The target was a bacterial plasmid stabilization protein.

Target sequence: MNIRLLEPAQTELDGAIEWYASQAPGLGQAFLLETLKTLKLISQFPNAWHPLSPTLRRCRLNRFPYSIIYSADESDLLVIAVAHQHRKPQYWKNRVQAR

Starting nanobody, numbered sequentially along the chain: QVQLVESGGGLVQAGGSLRLSCAASGATDEIDILTWFRQAPGKEREFVAAVLVDINFSTYLPSVKGRFTISRDNAKNTVYLQMSSLKPEDTAVYYCGGVDLDQEPYSGGPNYWGQGTQVTVSS

Folding the sequences together gives this model.
Amino acid sequence: MNIRLLEPAQTELDGAIEWYASQAPGLGQAFLLETLKTLKLISQFPNAWHPLSPTLRRCRLNRFPYSIIYSADESDLLVIAVAHQHRKPQYWKNRVQAR
Amino acid sequence: QVQLVESGGGLVQAGGSLRLSCAASGATDEIDILTWFRQAPGKEREFVAAVLVDINFSTYLPSVKGRFTISRDNAKNTVYLQMSSLKPEDTAVYYCGGVDLDQEPYSGGPNYWGQGTQVTVSS
């Protein structure tokens, strides 16, 4: 399975890592590692997580108030957003306007 | 138990290249994520790169993206860090780390660490 992040999702990931790194020693790295754990779980069980639409799902990080918003097919996992739980619901919706 | 051993460090001039290796031995089939971290004098250890085992996904510290490449040789249980366009700020001890997702990593880092290999980039 191939994993890719949309540019805004990558920006969100990097921003969250930097923010947590500024809050406590090691916290940015903890956020990154939990994100990688979540991505590995999604790649193993792409249909096990909460559906948002016919094509999109979310998987919540265990220890941080973030979710991975993604779409997946047989070979590719596309990360649409690394979304903080307090953001406006579906603020990422325009990122998937492929029609 | 997993043992990680780094090699390939050394002294190189700015703009040069090095390839670091990390050989894994022991219960290596339990490792889910292989990582590189680095620690410069007087600084905290920082993430450099990671690869998810058996998944085509790698991620990088933004300042090294495009210059460093992490890769894995499944047959040799070895992870590599190919470093190019090296800068003096890349000077650090580089550590290989292994993450076993079945063990909770409460420290925010890998469960297993190597002893490190020194990379020194002169101007």

All the structures and binding effects described here came from computer predictions, not from experiments.

The first step was I33F, in CDR1, where the binder's Ile33 rested against Leu36 on a target helix. Against the baseline, which was still the starting design, predicted binding was far weaker. The model could not place the variant reliably, perhaps because a rigid aromatic ring needed more room than this spot offered.

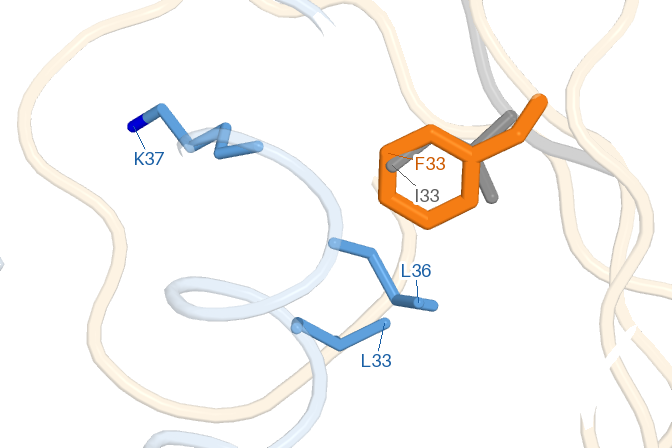
I33F beside the target's Leu33, Leu36 and Lys37, with the old side chain in gray, the new one in orange and target residues in blue. Throughout, dashed lines are the polar contacts of just the one model drawn; the text counts only contacts that most of the models share.

Y106T replaced a CDR3 tyrosine that lay against Arg63 in a target loop. Predicted affinity increased, and the variant became the baseline. Thr106 gave up the arginine contact and only grazed the target's Lys37, so the contacts offered no clear reason for the gain.

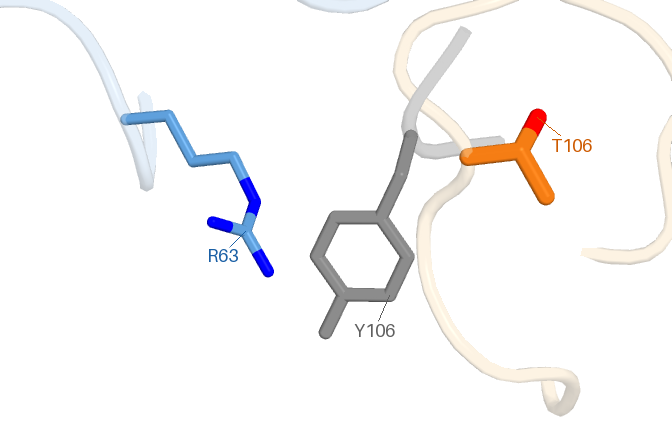
Y106T with the target's Arg63.

V99Q/P110V changed CDR3, where Val99 leaned on the target's Lys37 and Pro110 brushed its Leu33. The computed effect on binding was strongly negative. Both new residues only skimmed that leucine. The binder's Asp54 gained a salt bridge to the target's Lys40, but backbone hydrogen bonds with the target's Met1, Gln29 and Lys40 disappeared. Either mutation could have shifted how the binder sat.

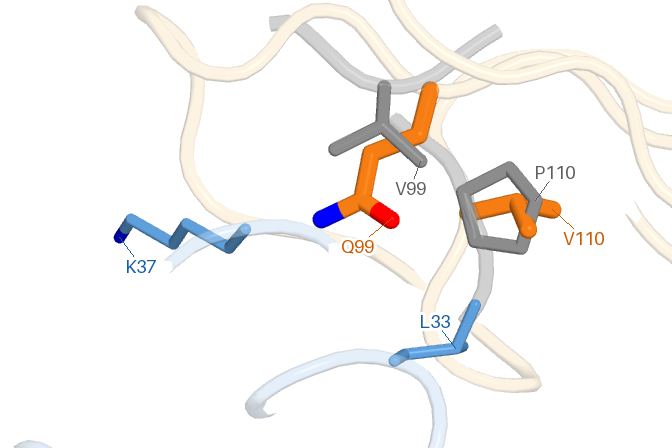
V99Q/P110V near the target's Leu33 and Lys37.

Next came F57H in CDR2. The binder's Phe57 nestled among Ile3 and Leu5 on a target strand and Leu36 and Leu39 on the helix. Modelled affinity turned out much lower, and no dependable pose emerged. Histidine is smaller and more polar than phenylalanine, which probably made it a poor partner for this greasy patch.

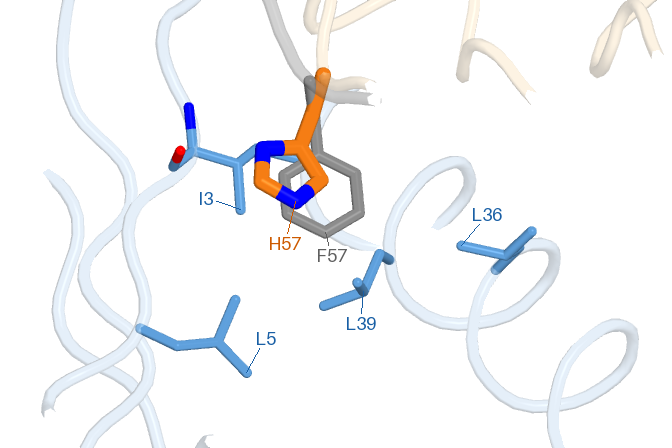
F57H laid onto the earlier design's pose, among the target's Ile3, Leu5, Leu36 and Leu39.

L101I altered a CDR3 leucine that touched the target's Lys37, Lys40 and Leu41. The binder showed a predicted gain in affinity, and Ile101 joined Thr106 in the baseline. Its partners were unchanged. Isoleucine branches closer to the backbone, which may have steadied the loop or fitted better against the leucine and the lysines' hydrocarbon stems.

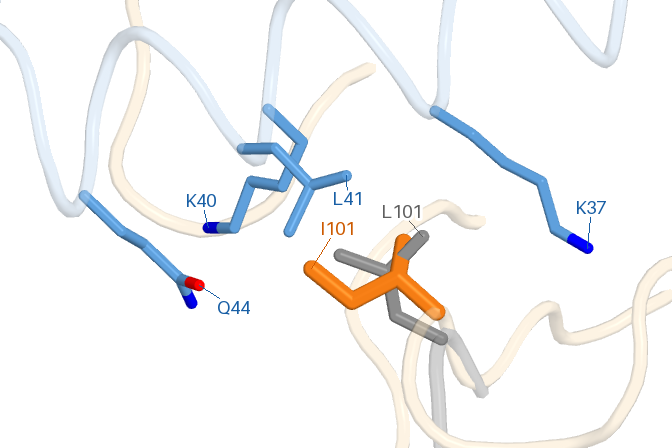
L101I beside the target's Lys37, Lys40, Leu41 and Gln44.

A50P changed a CDR2 alanine that only just reached the target's Leu36. Relative to the baseline, binding was predicted to be far weaker. Pro50 packed against the target's Leu32 and Leu36, and salt bridges to its Lys40 appeared, but the binder's Leu52 came away from the target's Leu39 and Lys40. Proline may have distorted the backbone leading into CDR2.

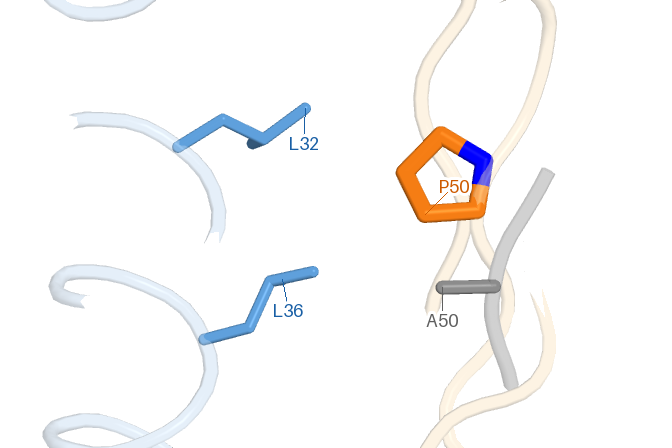
A50P with the target's Leu32 and Leu36.

The following step, L52R, replaced that CDR2 leucine, which in the baseline sat against the target's Leu36, Leu39 and Lys40. Computed affinity decreased sharply, and the model found no convincing arrangement for the complex. A long, positively charged side chain was probably hard to accommodate beside leucines and a lysine of the same charge.

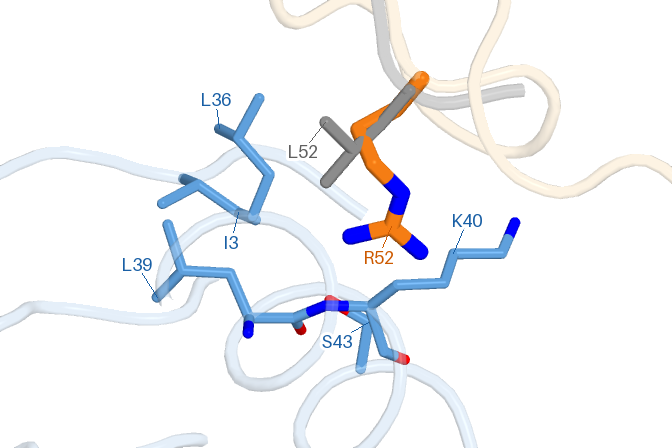
L52R laid onto the earlier design's pose, with the target's Ile3, Leu36, Leu39, Lys40 and Ser43.

L52V/N56A changed the same leucine along with the binder's Asn56, which hydrogen-bonded to the target's Asn2 and, backbone to backbone, to its Met1. The predicted effect was negative. Val52 kept the target's Leu36 and Lys40 but fell short of Leu39, while Ala56 lost the hydrogen bonds and hardly touched the target's N-terminus. Either loss could have accounted for the result.

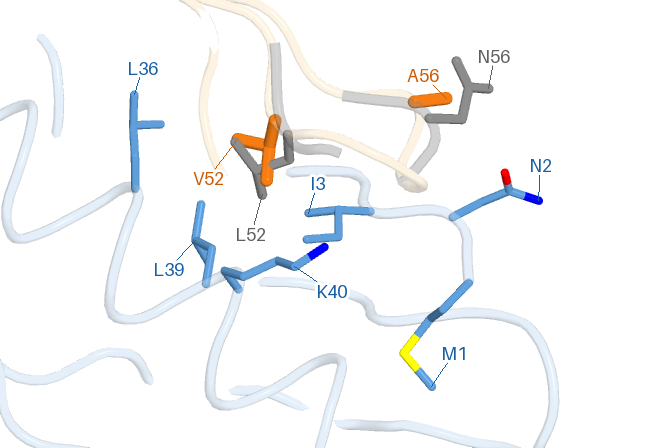
L52V/N56A with the target's Met1, Asn2, Ile3, Leu36, Leu39 and Lys40.

D54V took the charge off a CDR2 residue that made only glancing contact with the target's Met1. Expected affinity turned out far lower. The binder adopted a different pose, with Val54 brushing the target's Ile3. So slight an original contact did not explain the drop, though aspartate may have supported the loop's shape or complemented the target's nearby Lys40.

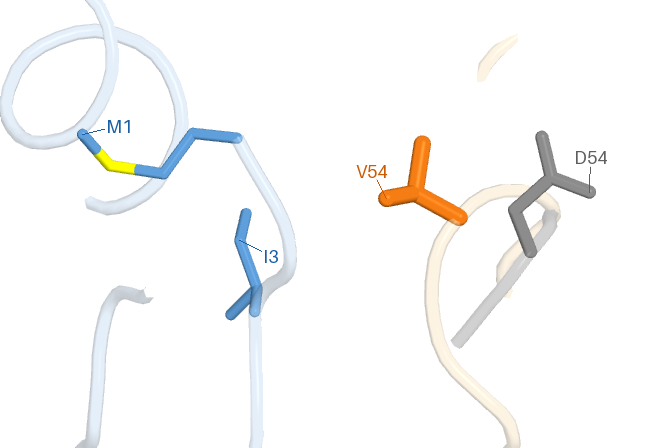
D54V near the target's Met1 and Ile3, with the old binder laid onto the new pose.

I55V/P105A involved both CDR2 and CDR3. The binder's Ile55 packed against the target's Ile3, Lys40 and Ser43, while Pro105 lightly touched its Glu34, Lys37, Asn62 and Arg63. The model predicted a gain in affinity, and both mutations were carried forward. Val55 kept the target's Ile3 and Ser43, Ala105 made a backbone hydrogen bond with its Arg63, and the binder's Asn56 added a backbone-to-backbone bond with its Ile3. A smaller side chain may have let CDR2 settle closer, and removing proline may have freed CDR3, but their contributions could not be separated.

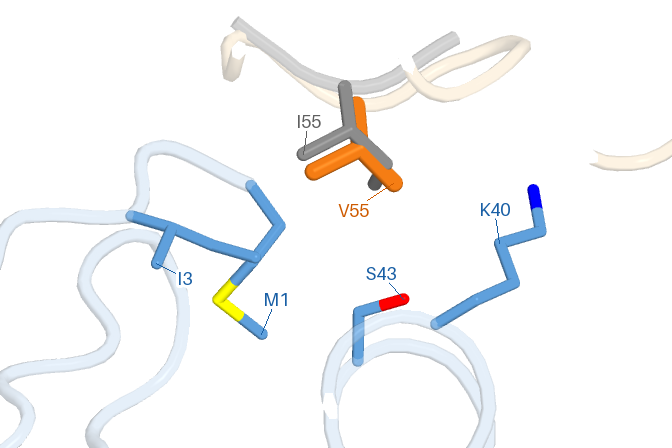
I55V with the target's Met1, Ile3, Lys40 and Ser43.

L52F put a ring in place of the binder leucine that contacted the target's Leu36, Leu39 and Lys40. Compared with the updated baseline, modelled binding was weaker. Phe52 kept those partners and also reached the target's Ile3, yet the binder's Phe47 and Val53 lost backbone hydrogen bonds with the target's Gln29 and Lys40, respectively. The extra bulk probably nudged neighboring residues out of position.

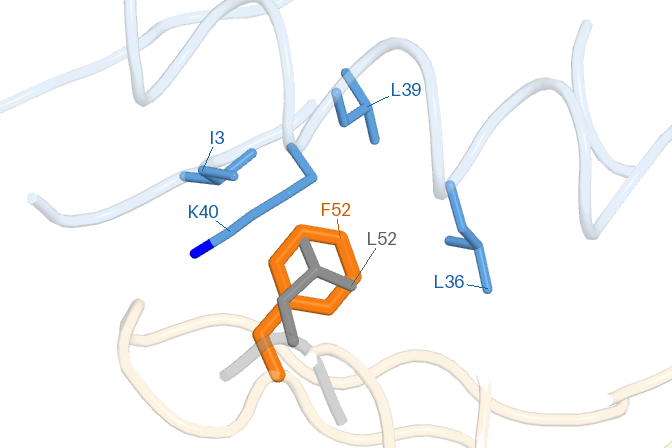
L52F among the target's Ile3, Leu36, Leu39 and Lys40.

D32G/F57R removed a CDR1 side chain that lay against the target's Lys40 and replaced the binder's Phe57 in its hydrophobic patch. Predicted affinity fell steeply, leaving no trustworthy pose. Burying arginine among the target's Ile3, Leu5, Leu36 and Leu39 was a likely cause, in keeping with F57H, although the glycine could also have contributed.

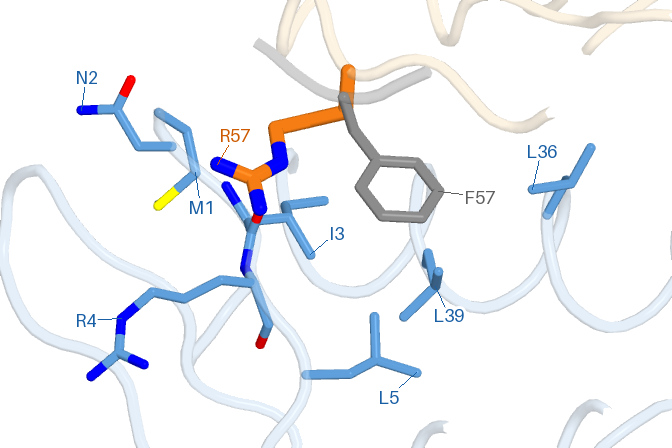
F57R laid onto the earlier design's pose, with the target's Met1, Asn2, Ile3, Arg4, Leu5, Leu36 and Leu39.

A50D returned to the binder alanine at the edge of the target's Leu36. Its computed effect on binding was strongly negative, and the model could not settle on a complex. Aspartate would probably have had to shed water beside the target's leucines, with no opposite charge to compensate.

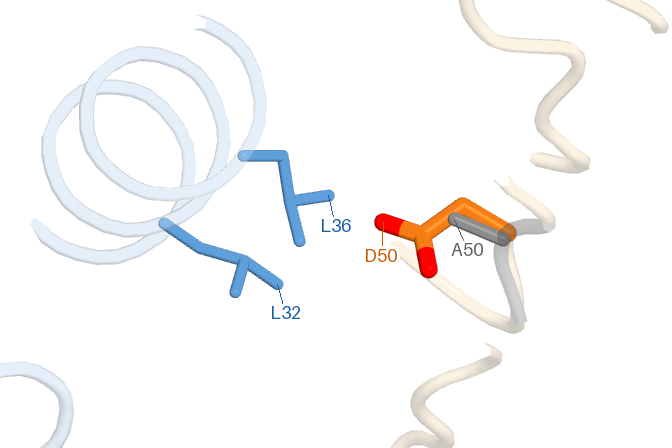
A50D beside the target's Leu32 and Leu36.

In V55T/T59G, both mutations fell in CDR2, where Val55 touched the target's Ile3 and Ser43, and Thr59 its Leu36. Affinity was predicted to be much lower. Thr55 held on to Ile3 alone, and Gly59 merely grazed the target's Leu32. Other hydrogen bonds formed, but the binder's Asn56 lost its backbone pairing with the target's Met1 and Ile3. Added polarity, lost packing or a more flexible backbone could each have unsettled the loop.

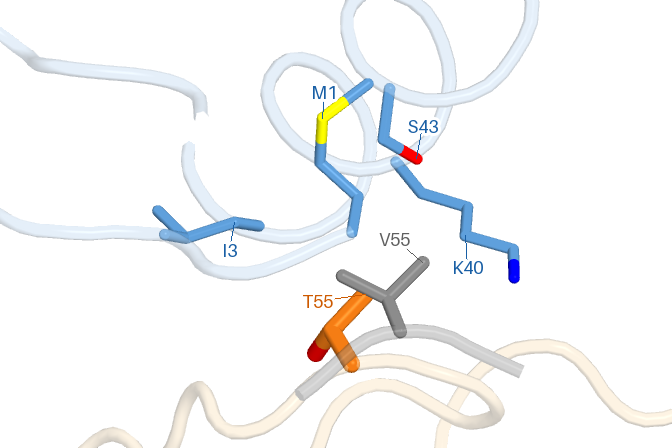
V55T with the target's Met1, Ile3, Lys40 and Ser43.

D54E lengthened the binder's Asp54, which in this baseline lightly touched the target's Lys40. The variant showed roughly the same predicted affinity and was not adopted. Glu54 made the same faint contact. Taken with D54V, this suggested that a charged or polar character mattered more here than exact length.

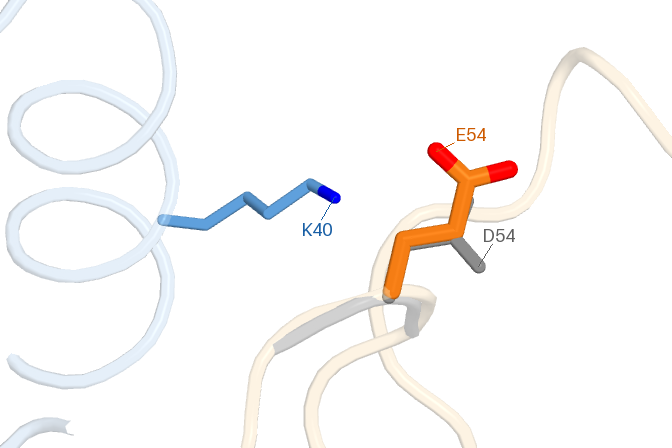
D54E with the target's Lys40.

L52Q/G108F paired another change to the binder's Leu52, still against the target's Leu36, Leu39 and Lys40, with one at a CDR3 glycine that skimmed the target's Gln29, Ala30 and Leu33. Against the baseline, predicted binding was far weaker, with no reliable placement. Glutamine may have been too polar for the leucines, or phenylalanine too bulky for the glycine's spot.

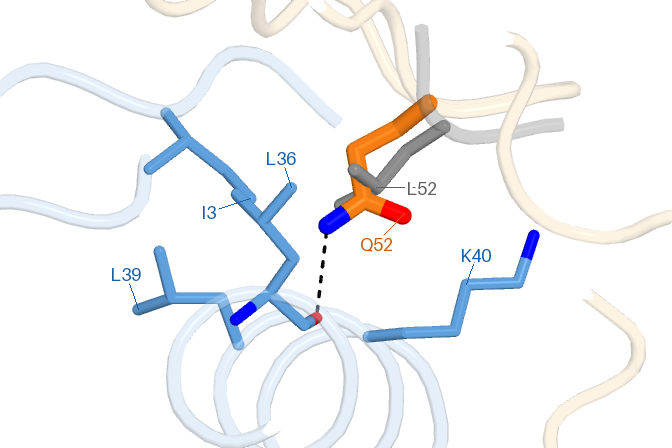
L52Q laid onto the earlier design's pose, with the target's Ile3, Leu36, Leu39 and Lys40.

The best design carried I55V/L101I/P105A/Y106T. It had a confidently modelled interface and was predicted to bind far better than the starting nanobody.

Final sequence: QVQLVESGGGLVQAGGSLRLSCAASGATDEIDILTWFRQAPGKEREFVAAVLVDVNFSTYLPSVKGRFTISRDNAKNTVYLQMSSLKPEDTAVYYCGGVDIDQEATSGGPNYWGQGTQVTVSS

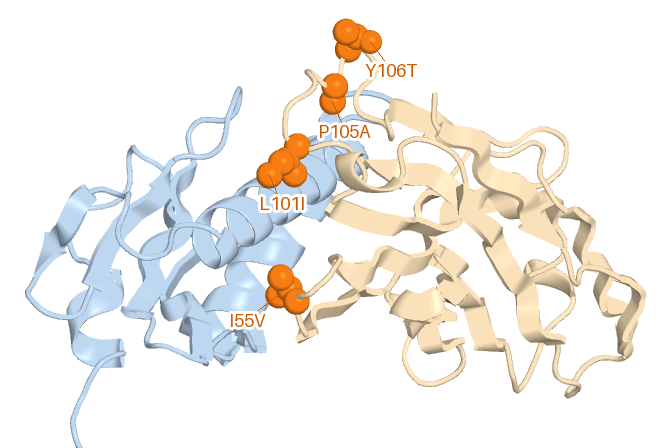
The whole final complex, with the target in pale blue, the binder in pale orange and side chains that differ from the start as orange spheres.

Overall, the predictions favored a binder that covered the target's hydrophobic Ile3, Leu5, Leu36 and Leu39 with closely fitting nonpolar side chains. On the binder, that meant phenylalanine at 57, leucine at 52, isoleucine at 33 and a small alanine at 50, with Val55 and Thr59 alongside. Backbone hydrogen bonds surrounded this core, linking the binder's Asn56 to the target's Met1 and Ile3, Val53 to Lys40, and Phe47 to Gln29. In CDR3, the preferred design set Ile101 against the target's Lys37, Lys40 and Leu41, reached its Arg63 through a Glu104 salt bridge and an Ala105 backbone bond, and had threonine rather than tyrosine at 106. Either acidic residue suited binder position 54.

The predictions disfavored charged or polar side chains at binder positions 50, 52 and 57, aromatic bulk at 33 and 52, proline at 50 and valine at 54. New contacts offered little predicted benefit when they came at the cost of the existing packing and backbone hydrogen bonds.